# Nanobody substitutions at a helical face of a RelE/ParE family toxin

A phenylalanine on a helix, with aliphatic residues nearby and arginines toward the margins, marks the site considered here. The target is a type II toxin-antitoxin system RelE/ParE family toxin from Streptomycetaceae, and the binder is a 123-residue nanobody. All structures and outcomes are computed predictions, untested by experiment.

Target sequence: MSGFDDAPDHEDGEDDPIVLSPQVEEFLDDPSTPAEVFSAVVAFLVDLRENPFPHLSMPVPGRPGMHSAPLRRDVGLVEYAVDEEADPPRVYVSRILRAD

Starting nanobody: QVQLQESGGGLVQAGGSLRLSCTTSGRTSSTLLDSWFRQAPGEEREFVGAIVSALGFTYYADSVKGRFTISRDNAKNTFYLQMNSLKTEDTAVYYCAAADYIDGFDEEDFDYWGQGTQVTVSS

A model of the two together, with the target as the first chain:
């Protein structure tokens, strides 16, 4: 991460339904992340902002309330949970799992 | 239809700074990726960096990391490239670009292009 370039002056966080875990934030800031993987992850997050109930989600075995969805181009999976009791519903994105 | 126009190019001494602006019109909520590319004479156009407009995350080419910053002002429909610690190797025509979908950061992944603005870094 560059020292003078803070990623975001905008998470616009007050109304953003997406909450990222520290591990996911570290992933997006990691300079070794390939562009293909980075773009797939951010494309998924944008889709999630539009629809917090993704169509391709599957339950994570052994972890109640946790779901996963594939990233494009088979680069990995995203694990997340949806708090449907929040208004608006919130999505907690907990982990990125790269292929391999 | 999305239209892009760069401004702010010019002549600057090595070690100096310059800020480019890209003013957009016709943008819809489906335009998700804003980017800067550059092309030096005789070279192919190369990716400089991008911002995911809905999320604010940025990604940069290795050659500019730590020196260049992309930001966006939604109220002005404008995004910027702040270039610091400029080197003669940064001399190029700079283009802004945008995409309706986030597919990748290659030239072919972008749907809309400005006409370019010249940046010349003298030693």
């Amino acid at each position: 991460m560059s020292g003078f370039d803070d990623a975001p002056d905008h998470e616009d966080g007050e109304d953003d339904p997406i909450v990222l875990s520290p591990q996911v934030e570290e992933f997006l800031d990691d300079p070794s992340t390939p562009a293909e993987v980075f773009s797939a992850v951010v494309a998924f997050l944008v889709d999630l902002r539009e629809n917090p109930f993704p169509h391709l989600s599957m339950p994570v075995p052994g972890r109640p309330g946790m779901h996963s969805a594939p990233l494009r181009r088979d680069v990995g999976l995203v694990e997340y949970a949806v708090d449907e009791e929040a208004d608006p519903p919130r999505v907690y994105v907990s982990r990125i799992l790269r292929a391999d | 239809q999305v239209q892009l126009q760069e401004s702010g190019g010019g002549l600057v001494q090595a070690g100096g700074s310059l800020r480019l602006s890209c003013t957009t019109s016709g943008r819809t909520s489906s335009t998700l990726l804003d980017s800067w590319f550059r092309q030096a004479p005789g070279e192919e156009r190369e990716f400089v960096g991008a911002i995911v407009s809905a999320l604010g995350f940025t990604y940069y080419a290795d050659s500019v990391k730590g020196r260049f910053t992309i930001s966006r002002d939604n109220a002005k429909n404008t995004f910027y490239l702040q270039m610091n610690s400029l080197k003669t190797e940064d001399t190029a025509v700079y283009y802004c670009a945008a995409a309706d979908y986030i597919d990748g950061f290659d030239e072919e992944d972008f749907d809309y292009w400005g006409q370019g603005t010249q940046v010349t870094v003298s030693s």

Numbering is sequential along each chain and follows no antibody scheme. Each round makes substitutions in the incumbent, the best nanobody so far.

## CDR2 and its neighbours

Round 1 makes L55H and T58M; L55 rests against target L45 and V46, while T58 grazes target F38. Relative to the incumbent, the pair weakens the predicted association. The variant cannot be placed reliably, perhaps because polar histidine suits this aliphatic patch less well, although the substitutions are not separated.

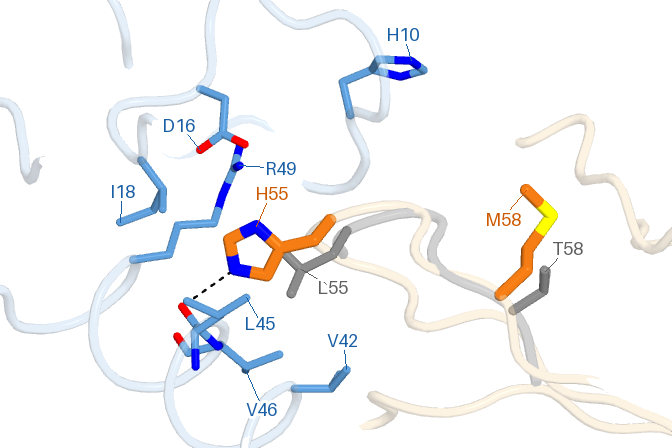
L55H and T58M near target V42, L45, V46 and R49, with old side chains gray, new ones orange and target residues blue. Each close-up shows one of several predicted models, with close polar atoms joined by dashes; some don't hold up in repeat predictions, and the text doesn't count them.

Round 2 combines Y59F and I102T. Y59 hydrogen-bonds to the backbone of target T33 and A35 and lies against A35 and F38; I102, in CDR3, contacts target V42 and A43, and its backbone bonds to R72. The pair appears detrimental to modelled binding. No dependable pose results, plausibly through loss of the tyrosine hydroxyl, of nonpolar surface at 102, or both.

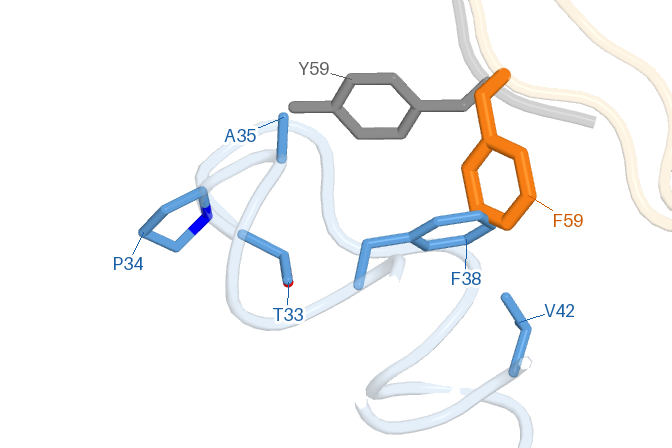
Y59F, overlaid on the incumbent's pose, beside target T33, A35 and F38.

Round 3 pairs F57R with Y59N, replacing a ring that contacts target L20 and L28 along with the tyrosine beside target A35. Binding is expected to be compromised. The binder's position becomes uncertain; asparagine may be too short to reproduce the tyrosine's contacts, and arginine may fit poorly among leucines.

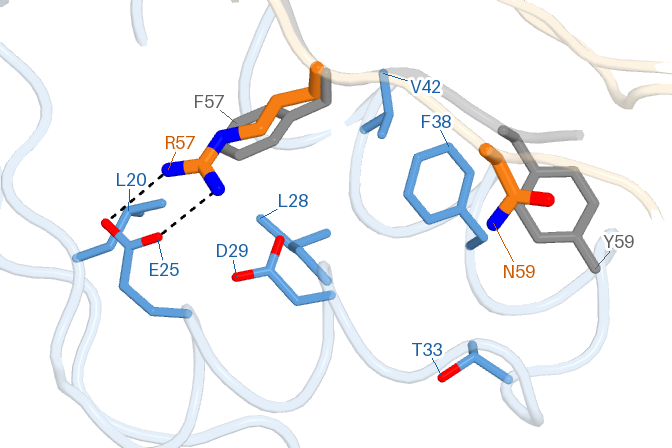
F57R and Y59N with target L20, L28, T33 and F38.

## The CDR1 edge

Round 4 introduces L32E, where leucine only brushes target V46. The prediction is that binding strengthens greatly, and the variant becomes the incumbent. The pose shifts, and E32 settles against V46, close to the like charge of target D47. That proximity should be unfavourable, so the gain may reflect the altered seating; the contacts alone do not explain it.

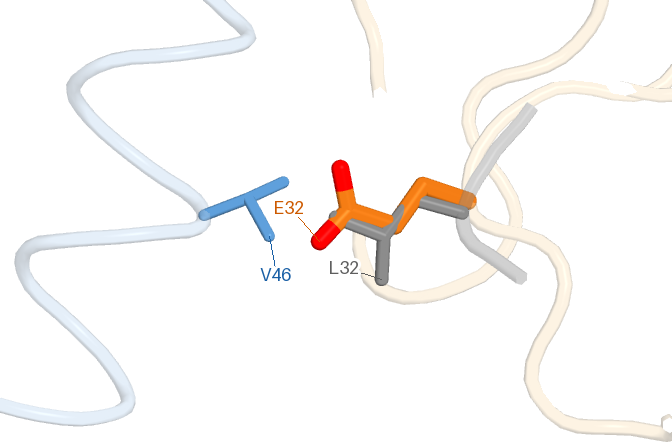
L32E beside target V46.

## CDR2 and CDR3 along the target helix

Round 5 makes V52M and F105Y; V52 touches target V42, and F105 covers target A35, F38 and S39. The pair amounts to a large loss in predicted binding. No reliable complex emerges, suggesting that the longer methionine, the added hydroxyl or both are hard to accommodate against the helix.

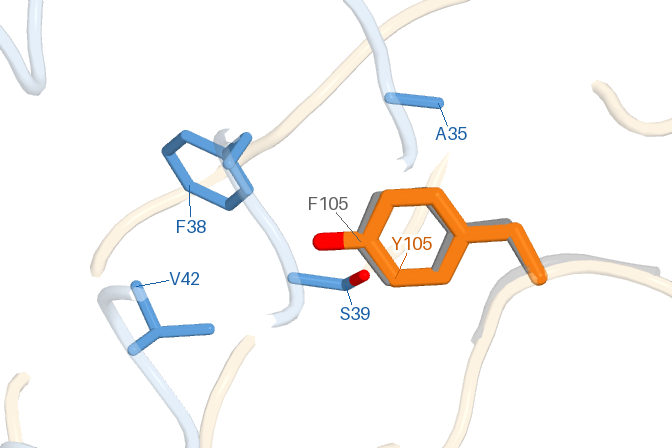
F105Y, overlaid on the incumbent's pose, with target A35, F38 and S39.

Round 6 combines A54Q, at a residue now only skimming target R49, with Y59L, at the tyrosine bonded to target T33 and A35. The variant's modelled binding falls far below the incumbent's. Its contacts are unresolved. Leucine cannot supply the tyrosine's hydrogen bonds, a plausible cause, though glutamine may contribute.

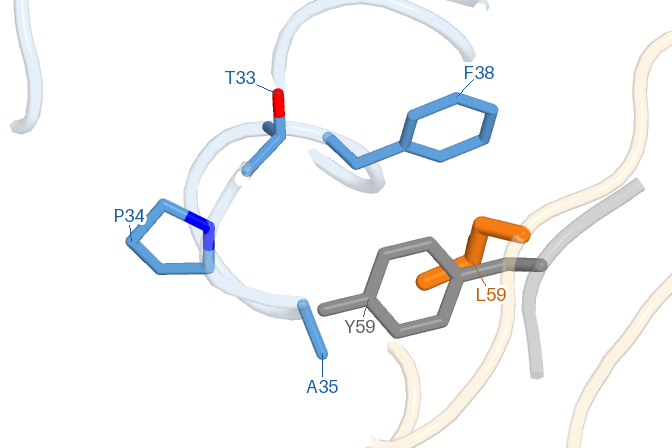
Y59L with target T33, P34, A35 and F38.

Round 7 applies V52I and F105V to the residues facing target V42 and F38, respectively. Relative to the incumbent, they sharply weaken the computed association. No trustworthy pose is obtained. Valine probably cannot span the surface that phenylalanine covers, and isoleucine may crowd position 52.

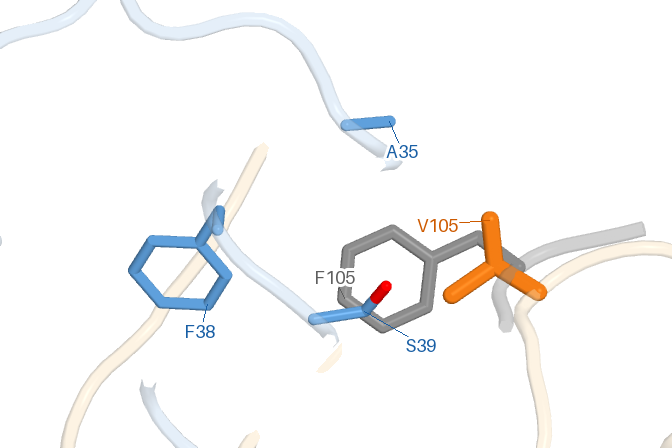
F105V, overlaid on the incumbent's pose, facing target A35, F38 and S39.

Round 8 joins Y59F with I102P. Y59 bonds to the target backbone as before, while I102 now lies across target S39, V42 and A43, still bonded to R72. The combination appears highly detrimental to predicted binding, and placement is uncertain. Either change could cost hydrogen bonds, since phenylalanine lacks the hydroxyl and proline constrains the backbone and lacks its amide hydrogen.

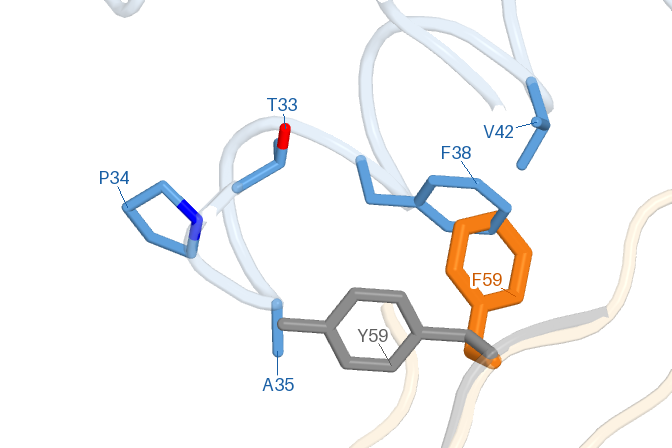
Y59F, overlaid on the incumbent's pose, near target T33, A35 and F38.

Round 9 makes F57M, beside target L20 and L28, and I102W, over target V42 and A43. Binding is expected to be severely compromised. The model settles on no clear arrangement. Tryptophan may be too bulky for the space isoleucine fills, but an effect of methionine cannot be excluded.

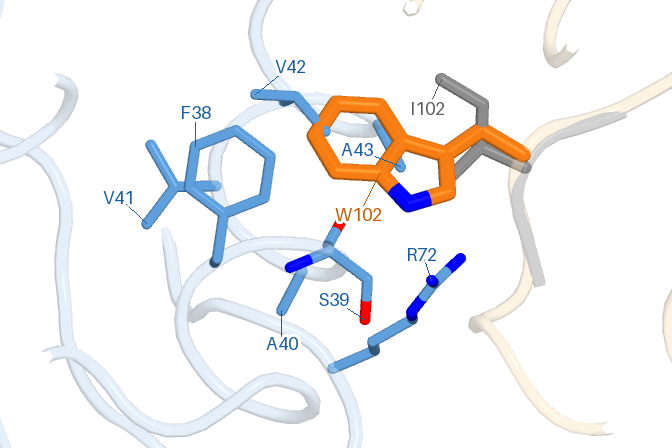
I102W, overlaid on the incumbent's pose, with target S39, V42, A43 and R72.

Round 10 tests V52A alone, shortening the side chain that meets target V42. The prediction is that binding weakens greatly. With no dependable pose, the reason is inferred: alanine probably leaves a gap in the nonpolar packing. Together with the methionine and isoleucine variants, this suggests a narrow size preference.

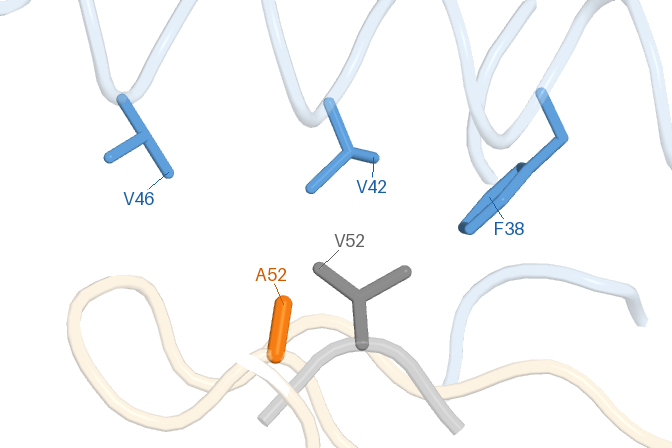
V52A with target F38, V42 and V46.

Round 11 tests I102G alone, removing the side chain that spans target S39, V42 and A43. This amounts to a large loss in modelled binding. The binder is no longer placed reliably, probably because glycine gives up the packing and loosens the backbone that bonds to target R72.

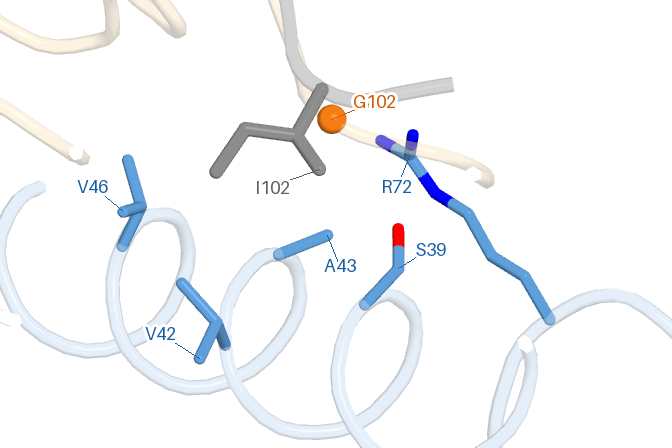
I102G with target S39, V42, A43 and R72.

## The flanks and centre of the site

Round 12 combines S53P and D103L. S53 has no persistent target contact, and the backbone of D103 hydrogen-bonds to target R72 and R73. The variant outperforms the incumbent in predicted binding, and both substitutions are carried forward. L103 keeps those bonds, which need no acidic side chain; P53 still lacks a steady contact, and binder L55 now also reaches target V42. Proline may stiffen CDR2 favourably, but neither substitution can be credited alone.

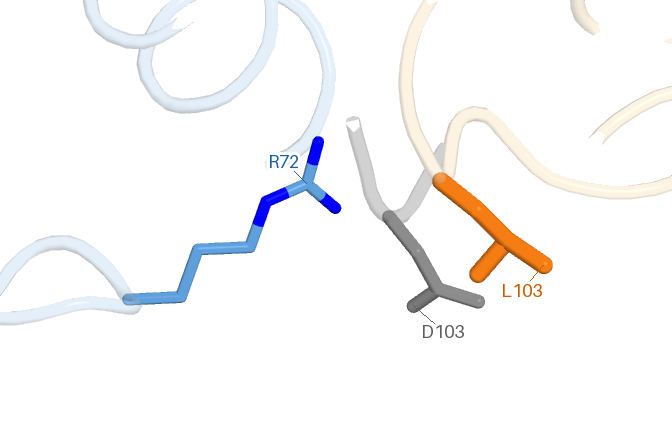
D103L beside target R72.

Round 13 makes F57A and Y101R; F57 lies against target L20 and L28, whereas Y101 has no consistent partner. Relative to the incumbent, the pair strengthens the predicted association, and both are retained. A57 only grazes target F38 and V42, R101 makes no lasting contact, and binder I102 gains target V46. The ring at 57 thus seems dispensable, and its removal may let the loops seat better, although arginine could also help by complementing the target's net negative charge.

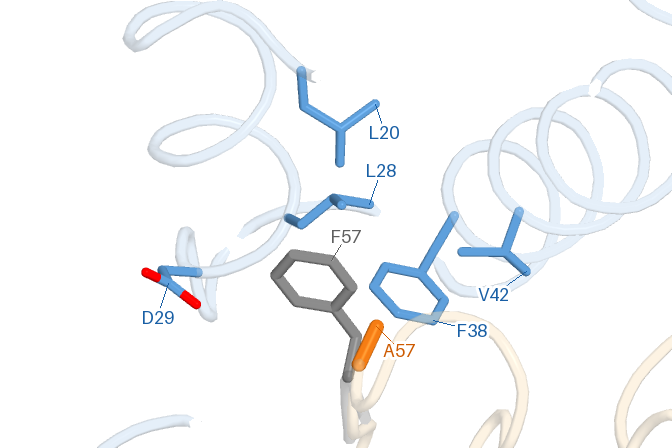
F57A with target L20, L28, F38 and V42.

Round 14 pairs E32D with L103E. E32 rests on target V46 near D47, and the backbone of L103 bonds to target R72. The pair appears inconsequential for computed binding, so the incumbent stays. D32 scarcely reaches V46 and binder I102 loses its contact there, while E103 keeps the backbone bond. Either these V46 contacts matter little, or an acid near R72 offsets their loss.

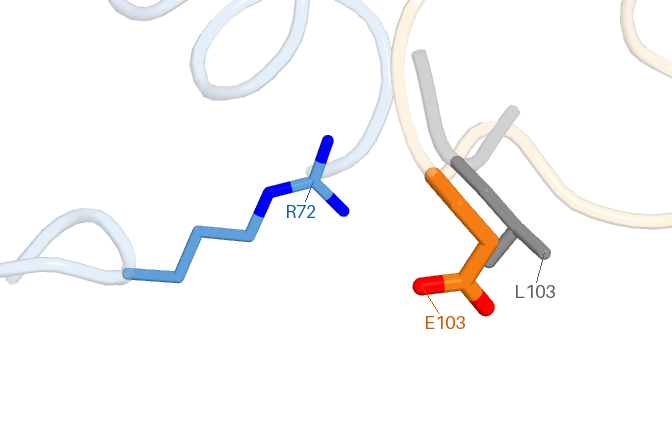
L103E beside target R72.

Round 15 tests I102S alone, at a residue covering target V42, A43 and V46 and bonded to R72. Binding is expected to be severely compromised. No reliable pose remains. Serine could in principle keep the backbone bond, so the likelier cause is lost hydrophobic bulk, as with glycine.

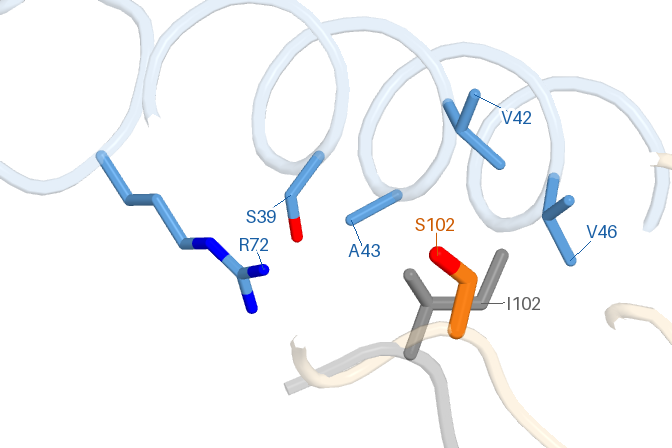
I102S with target V42, A43, V46 and R72.

Round 16 combines Y59M and R101W; Y59 engages target T33, A35 and F38, while R101 has no regular partner. The prediction is that binding weakens greatly. New contacts cannot be assigned. Methionine lacks both ring and hydroxyl, a likely liability, though tryptophan may share responsibility.

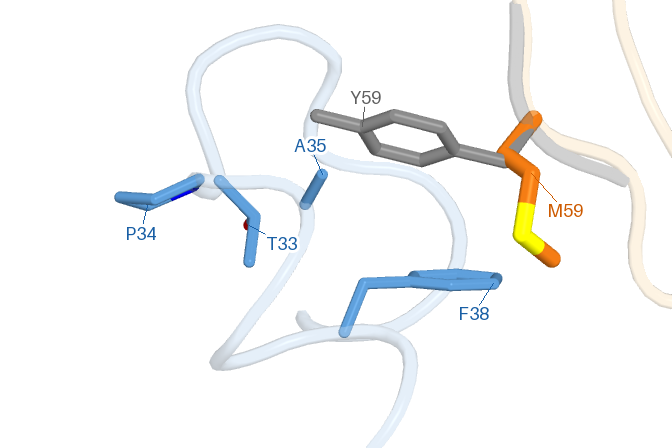
Y59M, overlaid on the incumbent's pose, with target T33, A35 and F38.

## The whole interface

The best design is the round 13 variant, carrying L32E, S53P, F57A, Y101R and D103L. Its predicted binding far exceeds that of the starting nanobody, and its interface is modelled with confidence.

Final nanobody: QVQLQESGGGLVQAGGSLRLSCTTSGRTSSTELDSWFRQAPGEEREFVGAIVPALGATYYADSVKGRFTISRDNAKNTFYLQMNSLKTEDTAVYYCAAADRILGFDEEDFDYWGQGTQVTVSS

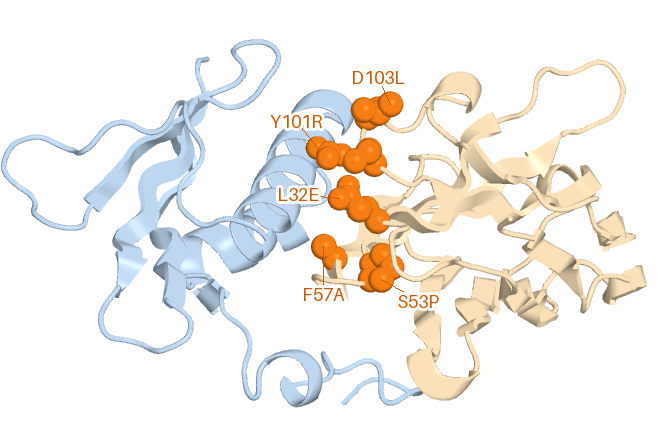
The final complex, with the target pale blue, the binder pale orange and side chains that differ from the start as orange spheres.

The predictions favor closely fitted nonpolar side chains along the target helix from A35 to V46. Single substitutions give the firmest support to binder V52 and I102, where medium-sized, branched aliphatic residues are preferred. Paired substitutions also point to leucine at 55, phenylalanine at 105 and especially tyrosine at 59, whose ring meets target F38 while its hydroxyl can reach the target backbone.

At the margins, the models favor glutamate over leucine at binder position 32 and accept proline at 53, alanine at 57 and arginine at 101. Position 103 holds target R72 through its backbone and tolerates varied side chains. The predictions argue against shrinking V52 or I102 and, less directly, against enlarging either, placing polar residues or proline at 102, or replacing Y59 or F105.